# Binding a Mixed Aromatic and Acidic Surface on Enamine/Imine Deaminase

A surface that mixes aromatic rings, carboxylates and exposed backbone poses a chemical problem: a binder must cover the nonpolar groups without leaving the polar ones deprived of both water and partners. Here that surface belongs to an enamine/imine deaminase from Mycobacteriaceae, and the binder is a 69-residue miniprotein. All structures and outcomes are computational predictions, untested by experiment.

Target sequence: MSRTQEESTVNIHYGPLWKYEGKTGYAEYVETSAVAGTLYISGQAGYSSSGELPKNDMRAQIRNTFANITELLKTANYPTNHVIKIHIYVTDMERALEAYDEVTEGLQQWGAAPTSVMTEVSRLASADMLCEIEAVAVR

Starting binder: SLDFLSRKQFTGRNPAPLMNIVEAAGLDDEKLAELESMAENATGDAKKVLDTLVKIARKKMKAYKAANQ

Backbone model:
Amino acid sequence: MSRTQEESTVNIHYGPLWKYEGKTGYAEYVETSAVAGTLYISGQAGYSSSGELPKNDMRAQIRNTFANITELLKTANYPTNHVIKIHIYVTDMERALEAYDEVTEGLQQWGAAPTSVMTEVSRLASADMLCEIEAVAVR
Amino acid sequence: SLDFLSRKQFTGRNPAPLMNIVEAAGLDDEKLAELESMAENATGDAKKVLDTLVKIARKKMKAYKAANQ
């Protein structure tokens, strides 16, 4: 076989998209094939780039969480539009629903349409954490 | 119609369909009244979800009317 280092091009097929205010919120399903690599991203919280957690600010924590995942994708050399699954953990569903446009904006910045679930939990690892997101990307 | 609330995505796990109802009700008095009627007549877990959606939709309607004064 040739000595070239060509990698397989992943195929990502999206089921029906659910949108909010014209931006994708999630895909009903995602099918992948010809996957050369899978990146599992541990739950990220809403710490700013300076390491501050915006207290009582669900919107800022969601935005920062997306930014933190973006930096991990860059470090691992995975395209942001190859995120195929997220799970959103929140401590207050009403506040999270009121801020849901931050989620759809973060996904739009990625160009991604992952499968998704948003779950209310009693507590995250720190009392000030309002949001945590874990993600899976492929290439 | 609130048909989609009877489907699987009415689990509280997938916010986009829920927030589409909220967006529509925040801009349309008849849709808000319909949502309020559903919340009034609901019981159990469905009522908790509908009450939350009504609260958010009322806030959006108030903001919409203020912006259009």

Initially, the binder's first helix lies against target Trp18, Tyr20, Tyr26, Leu97 and Tyr100, while its third helix reaches target Glu21, Glu94 and Glu98. Each candidate is made from the incumbent, the best design so far, and compared with it.

## The first helix and the periphery

The first candidate, Pro15Ile, ranks worse. Binder Pro15 rests against target Leu97, Tyr100 and Met118, whereas the isoleucine variant cannot be placed reliably. The compact proline ring may suit this particular arrangement of the helix.

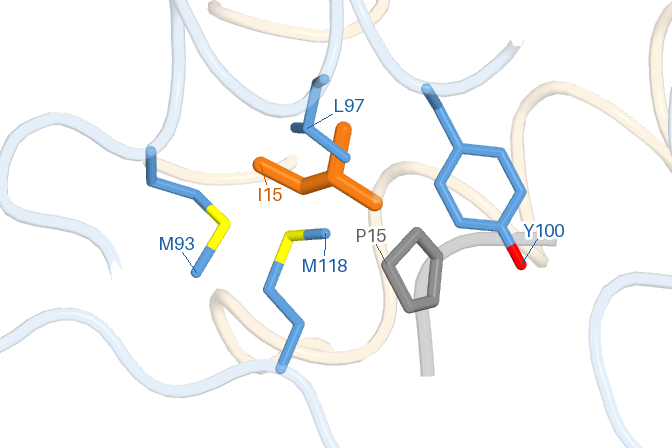
Pro15Ile overlaid on the incumbent's pose, with the old side chain gray, the new one orange, and target Met93, Leu97, Tyr100 and Met118 blue. Here and below, any dashes link polar atoms that lie close in one sampled model; the text counts only contacts that most of the models share.

Thr43Glu leaves predicted binding essentially unchanged and is not kept. This loop threonine has no persistent target contact to lose, although the variant's placement is uncertain.

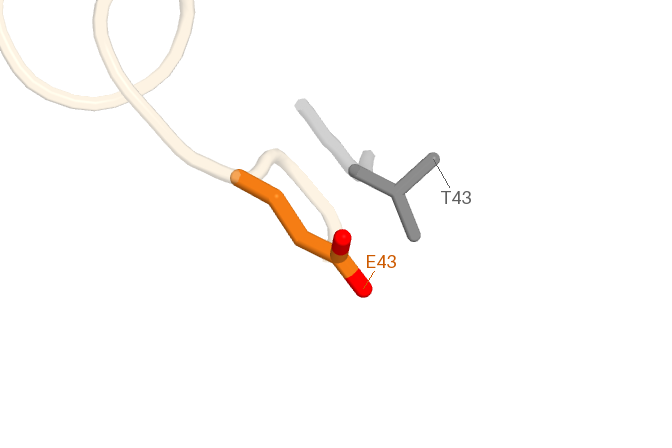
Thr43Glu, with no target residue near enough to draw.

Together, Asn14Leu, Pro15Tyr, Pro17Arg and Lys60Leu underperform in silico. The first three replace residues that collectively cover target Trp18, Tyr26 and Tyr100, and the fourth removes a salt bridge to target Glu21. No dependable pose emerges, and no single substitution can be blamed.

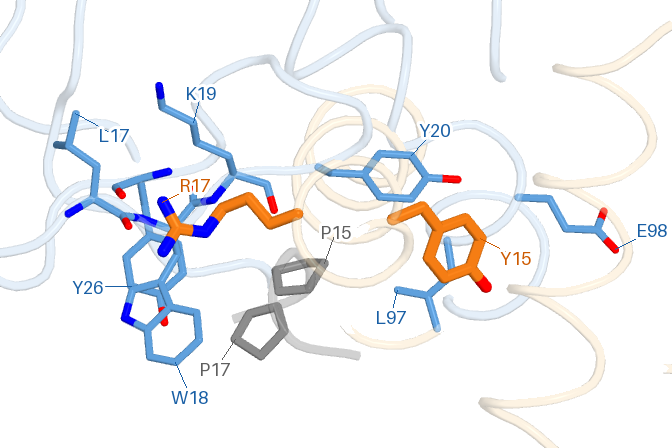
Pro15Tyr and Pro17Arg overlaid on the incumbent's pose, near target Trp18, Tyr20, Tyr26 and Leu97.

Lys65Arg ranks about the same, so the incumbent stays. Neither basic side chain engages the target from this third-helix position. Binder Asn14 gains a hydrogen bond to target Ser116, without evident benefit.

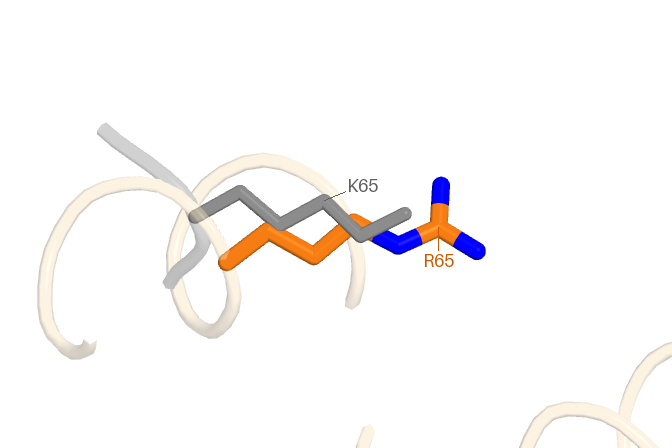
Lys65Arg, with no target residue within drawing range.

## The aromatic patch and its polar rim

The combination of Met19Phe, Glu23Tyr, Lys55His and Ile56Asn is predicted to destabilize the complex. In the incumbent, Met19 and Ile56 both touch target Leu97, Lys55 pairs with target Glu94, and Glu23 lies near the like charge of target Glu21. Lost packing and charge pairing could outweigh any relief of repulsion, but the new pose is too uncertain to tell.

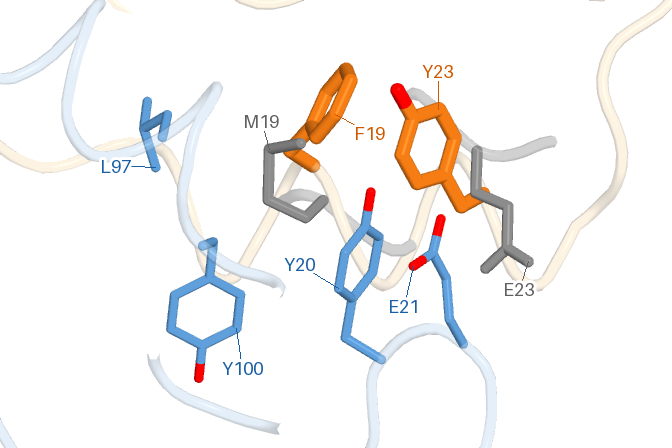
Met19Phe and Glu23Tyr overlaid on the incumbent's pose, beside target Tyr20, Glu21, Leu97 and Tyr100.

With Arg7Leu, Asn20Glu, Glu23Gln and Lys59Arg, predicted affinity falls. Binder Arg7 and Lys59 have little or no contact, but Asn20 hydrogen-bonds to the backbone of target Lys19. Glutamate lacks the amide's donor group, one possible explanation among four substitutions in a poorly defined complex.

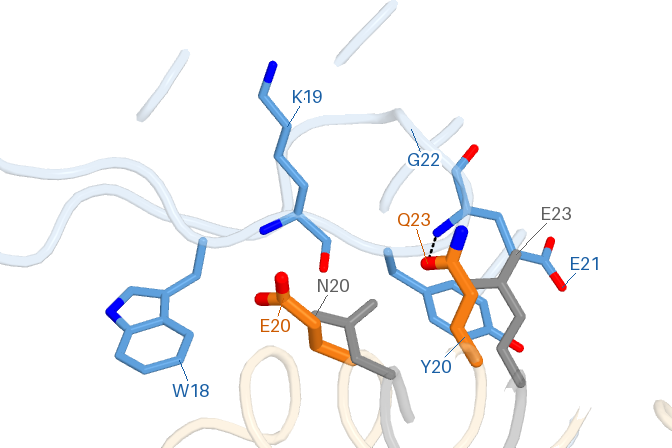
Glu23Gln and Asn20Glu beside target Trp18 through Gly22.

Lys60Phe reduces predicted binding. The lysine hydrogen-bonds to target Tyr20 and forms a salt bridge with target Glu21. A phenyl ring can replace neither interaction, which may explain why the variant has no clear placement.

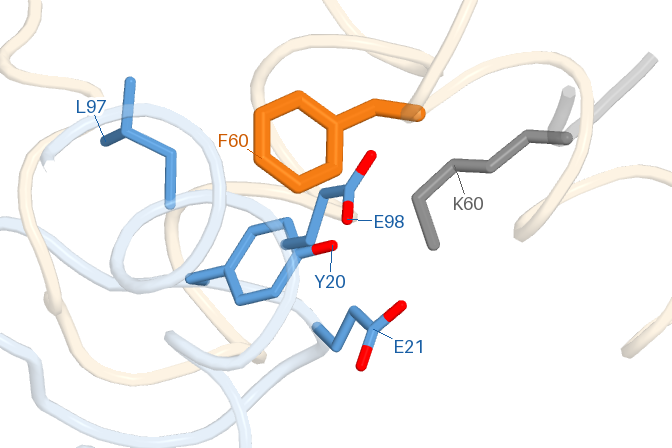
Lys60Phe overlaid on the incumbent's pose, with target Tyr20, Glu21, Leu97 and Glu98.

Pro17Ile ranks below the incumbent. The proline lies against target Trp18 and Tyr26, and its replacement leaves the docking uncertain. This pose may depend on the fit between proline and aromatic rings.

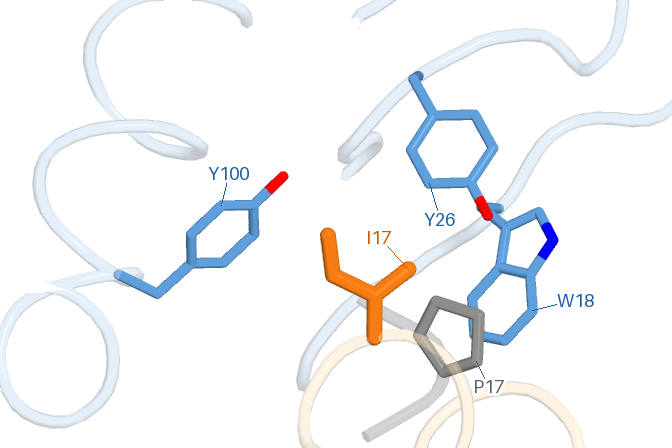
Pro17Ile with target Trp18, Tyr26 and Tyr100.

A candidate carrying Arg13Val, Pro15Met, Pro17Phe and Thr52Tyr underperforms in silico. It alters both packing prolines, a residue whose backbone bonds to target Met118, and a threonine touching target Glu94. The added bulk may fit poorly, but there is no reliable structure and the effects cannot be separated.

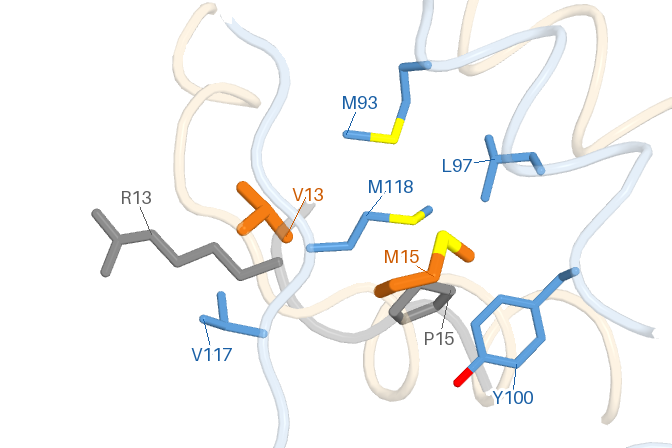
Pro15Met and Arg13Val with target Met93, Leu97, Tyr100, Val117 and Met118.

Pro15Tyr alone is predicted to destabilize the complex. Proline's contacts with target Leu97, Tyr100 and Met118 give way to an unresolved pose, suggesting that a large aromatic ring is not readily accommodated here.

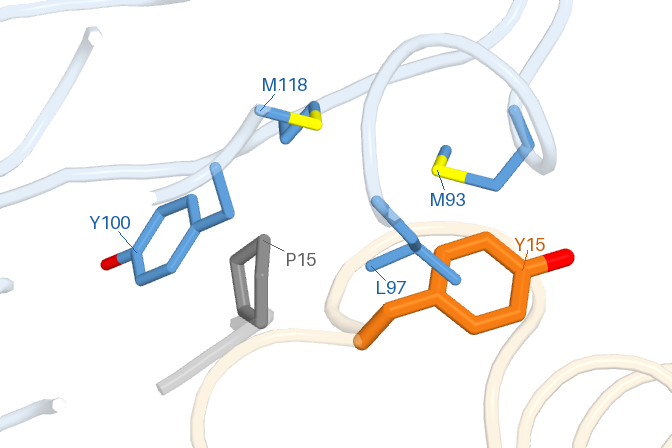
Pro15Tyr overlaid on the incumbent's pose, among target Met93, Leu97, Tyr100 and Met118.

Combining Pro15Ile, Leu27Lys, Asp51Glu and Lys65Arg improves predicted binding, and all four pass into the new incumbent. The pose shifts, setting binder Ile15 against target Tyr26 and Tyr100. Binder Lys8 gains a backbone hydrogen bond and a salt bridge with target Glu120, and binder Gln9 meets target Val117. Among the contacts lost is the backbone bond from binder Arg13 to target Met118.

The other three substituted residues make no lasting target contact. Since Pro15Ile alone ranks worse and Lys65Arg alone is neutral, the gain can be assigned only to the set, perhaps through better pairing with the target's strand.

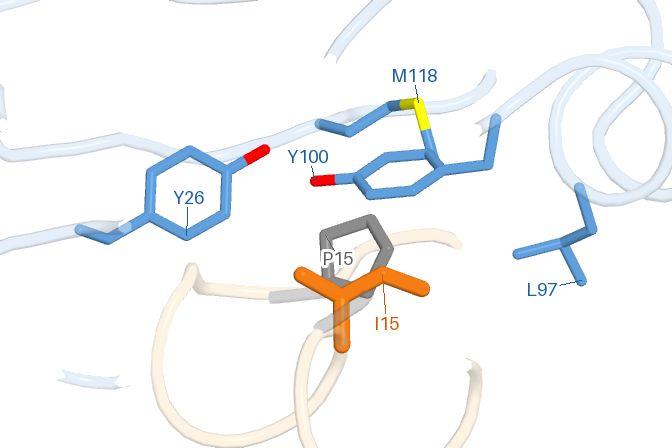
Pro15Ile with target Tyr26, Leu97, Tyr100 and Met118.

## The strand edge and neighboring helices

Against this incumbent, Ile15Leu ranks worse. Leucine has the same size as isoleucine but branches farther from the backbone, and it yields no trustworthy pose. Packing against target Tyr26 and Tyr100 therefore seems to depend on shape as well as hydrophobicity.

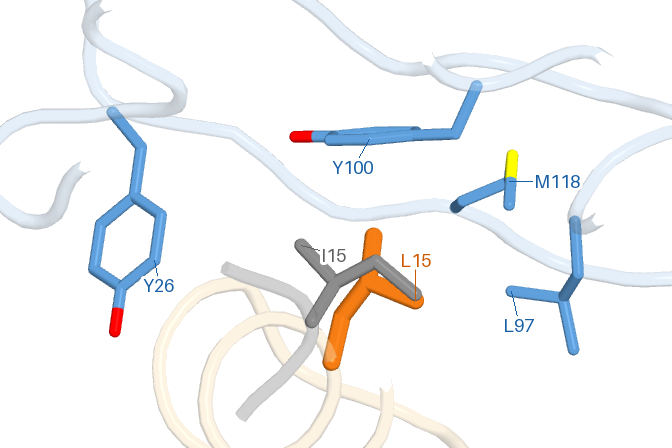
Ile15Leu with target Tyr26, Leu97, Tyr100 and Met118.

With Gly12Leu, predicted affinity falls sharply. The glycine forms a backbone hydrogen bond with target Ser116, while the variant has no settled position. A side chain probably obstructs this close approach or disfavors a backbone conformation available to glycine.

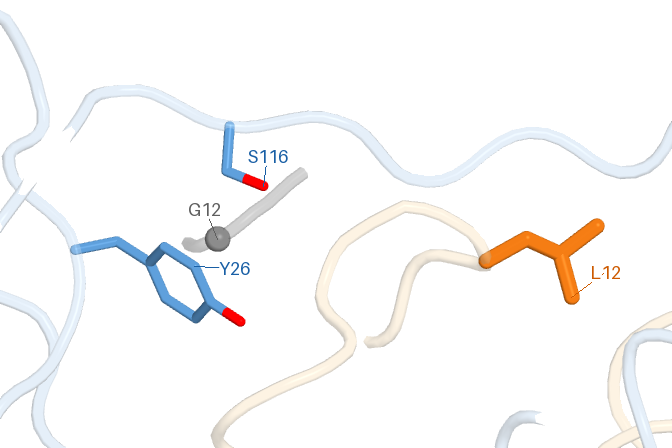
Gly12Leu overlaid on the incumbent's pose, near target Tyr26 and Ser116.

Met19Tyr is predicted to destabilize the complex severely. Flexible methionine fits against target Tyr20 and Tyr100. A rigid ring with a polar tip may be unable to follow the same contour, although the variant's geometry is uncertain.

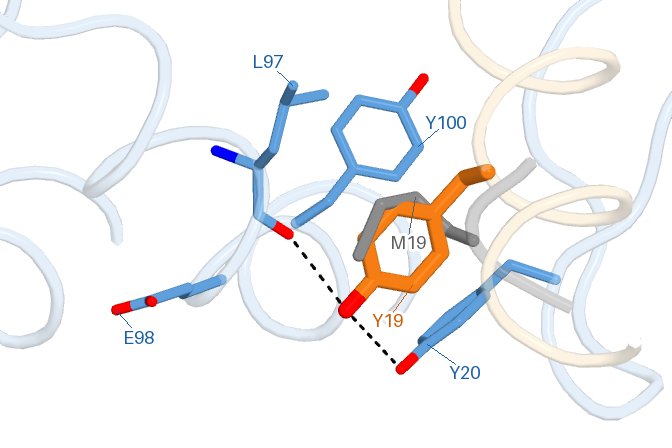
Met19Tyr with target Tyr20, Leu97, Glu98 and Tyr100.

Asn20Phe reduces predicted binding. The asparagine hydrogen-bonds to the target backbone at Lys19 and Glu21 and touches target Tyr20. Phenylalanine gives no convincing pose, consistent with this loop preferring a small polar partner.

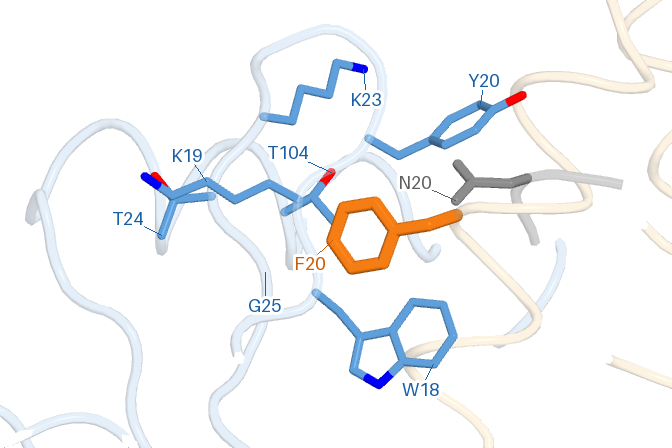
Asn20Phe near target Trp18, Lys19, Tyr20 and Lys23 through Gly25.

Ile56Val ranks far worse. The isoleucine reaches from the third helix to target Leu97 and Glu98, and the variant cannot be docked with confidence. Valine is only one carbon smaller, which suggests that reach matters, either at the interface or within the binder.

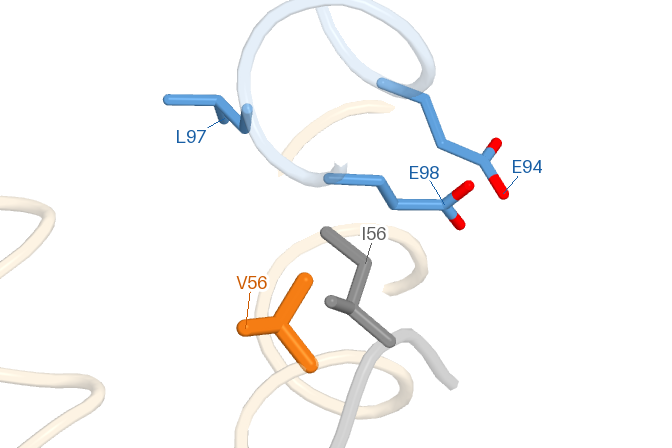
Ile56Val with target Glu94, Leu97 and Glu98.

Lys8His underperforms in silico. Histidine, shorter and usually neutral, keeps neither the salt bridge nor the backbone bond to target Glu120. As the pose shifts, binder Gln9 leaves target Val117 and Thr119, and binder Phe10 leaves target Met93. New first-helix contacts with target Trp18 and Tyr26 apparently do not compensate.

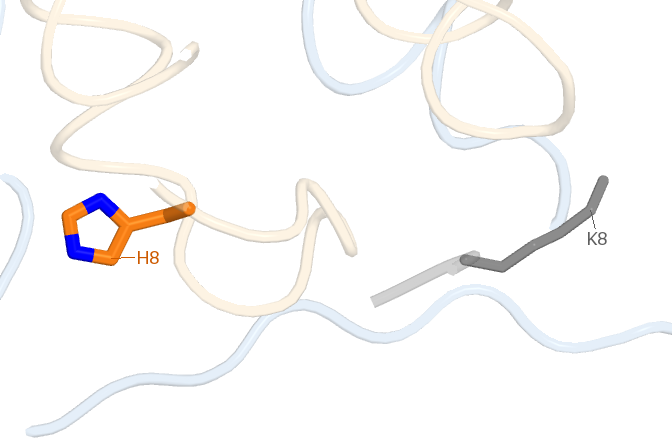
Lys8His with the old binder overlaid on the new pose and no target residue near enough to draw.

## Along the first helix

Ile21Leu outperforms the incumbent in silico and replaces it. Neither residue touches the target consistently, so the contacts do not explain the gain.

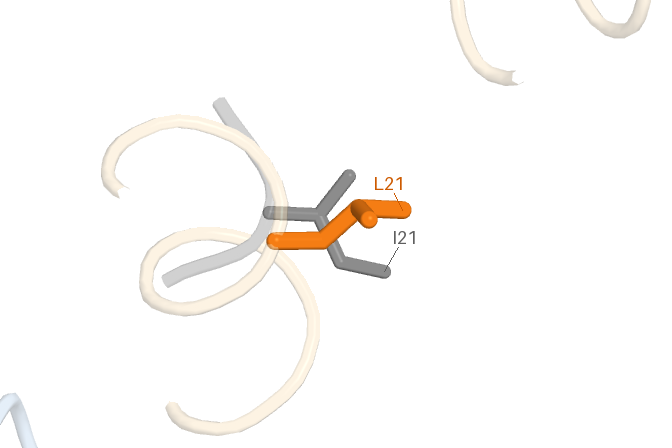
Ile21Leu, with no target residue close enough to show.

When Pro17Ile is made in this background, predicted affinity rises greatly, and the substitution is kept. Proline now touches only target Trp18, and isoleucine makes no steady contact. Elsewhere, binder Lys48 and Lys55 gain packing against target Glu94 and Glu98, respectively. Binder Glu23 leaves target Tyr20 and takes over from binder Asn20 in bonding to the backbone of target Glu21.

The same substitution ranks worse in the starting design. Plausibly, proline has less packing to lose in the shifted pose, and restoring a backbone NH lets the helix settle more favorably.

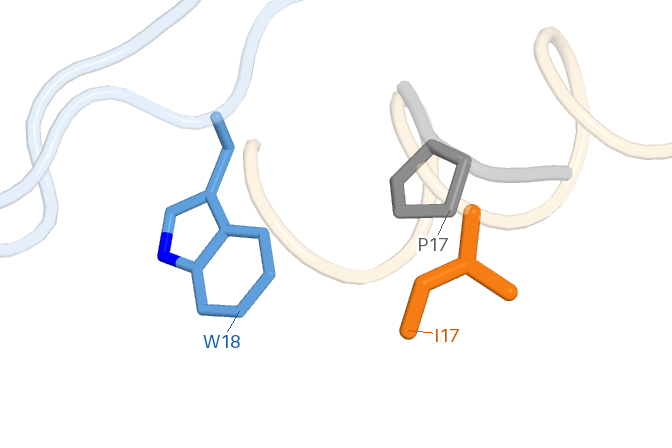
Pro17Ile beside target Trp18.

## The interface as a whole

This last candidate is the best overall. It carries Pro15Ile, Pro17Ile, Ile21Leu, Leu27Lys, Asp51Glu and Lys65Arg, ranks far better than the start, and has a confidently predicted interface.

Final binder: SLDFLSRKQFTGRNIAILMNLVEAAGKDDEKLAELESMAENATGDAKKVLETLVKIARKKMKAYRAANQ

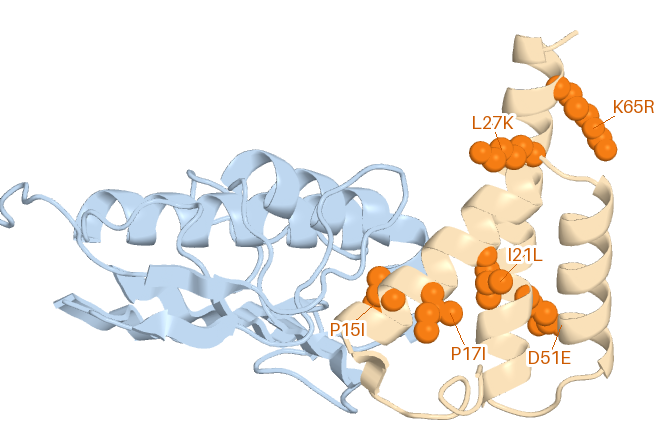
The final complex, with the target pale blue, the binder pale orange, and side chains that differ from the start as orange spheres.

The predictions favor a binder that pairs with the target's exposed strand, with the backbones of binder Lys8, Phe10 and Gly12 bonding to target Glu120, Met118 and Ser116. Beside this strand, they favor closely fitted, nonaromatic hydrophobic residues, binder Ile15 and Met19, against the target's tyrosines. At the rim, they favor a small amide at binder position 20 for the loop backbone and lysines at positions 8 and 60 for target Glu120 and Glu21. Binder Lys55 also pairs with target Glu98, though it is never tested alone.

The predictions disfavor bulk at binder position 12, aromatic replacements at 15, 19, 20 and 60, and shortening Ile56, even though that residue is not among the final contacts. They also favor leucine at 21 and, in the later background only, isoleucine at 17. Neither holds a target contact, so such positions are best judged together with the pose and sequence around them.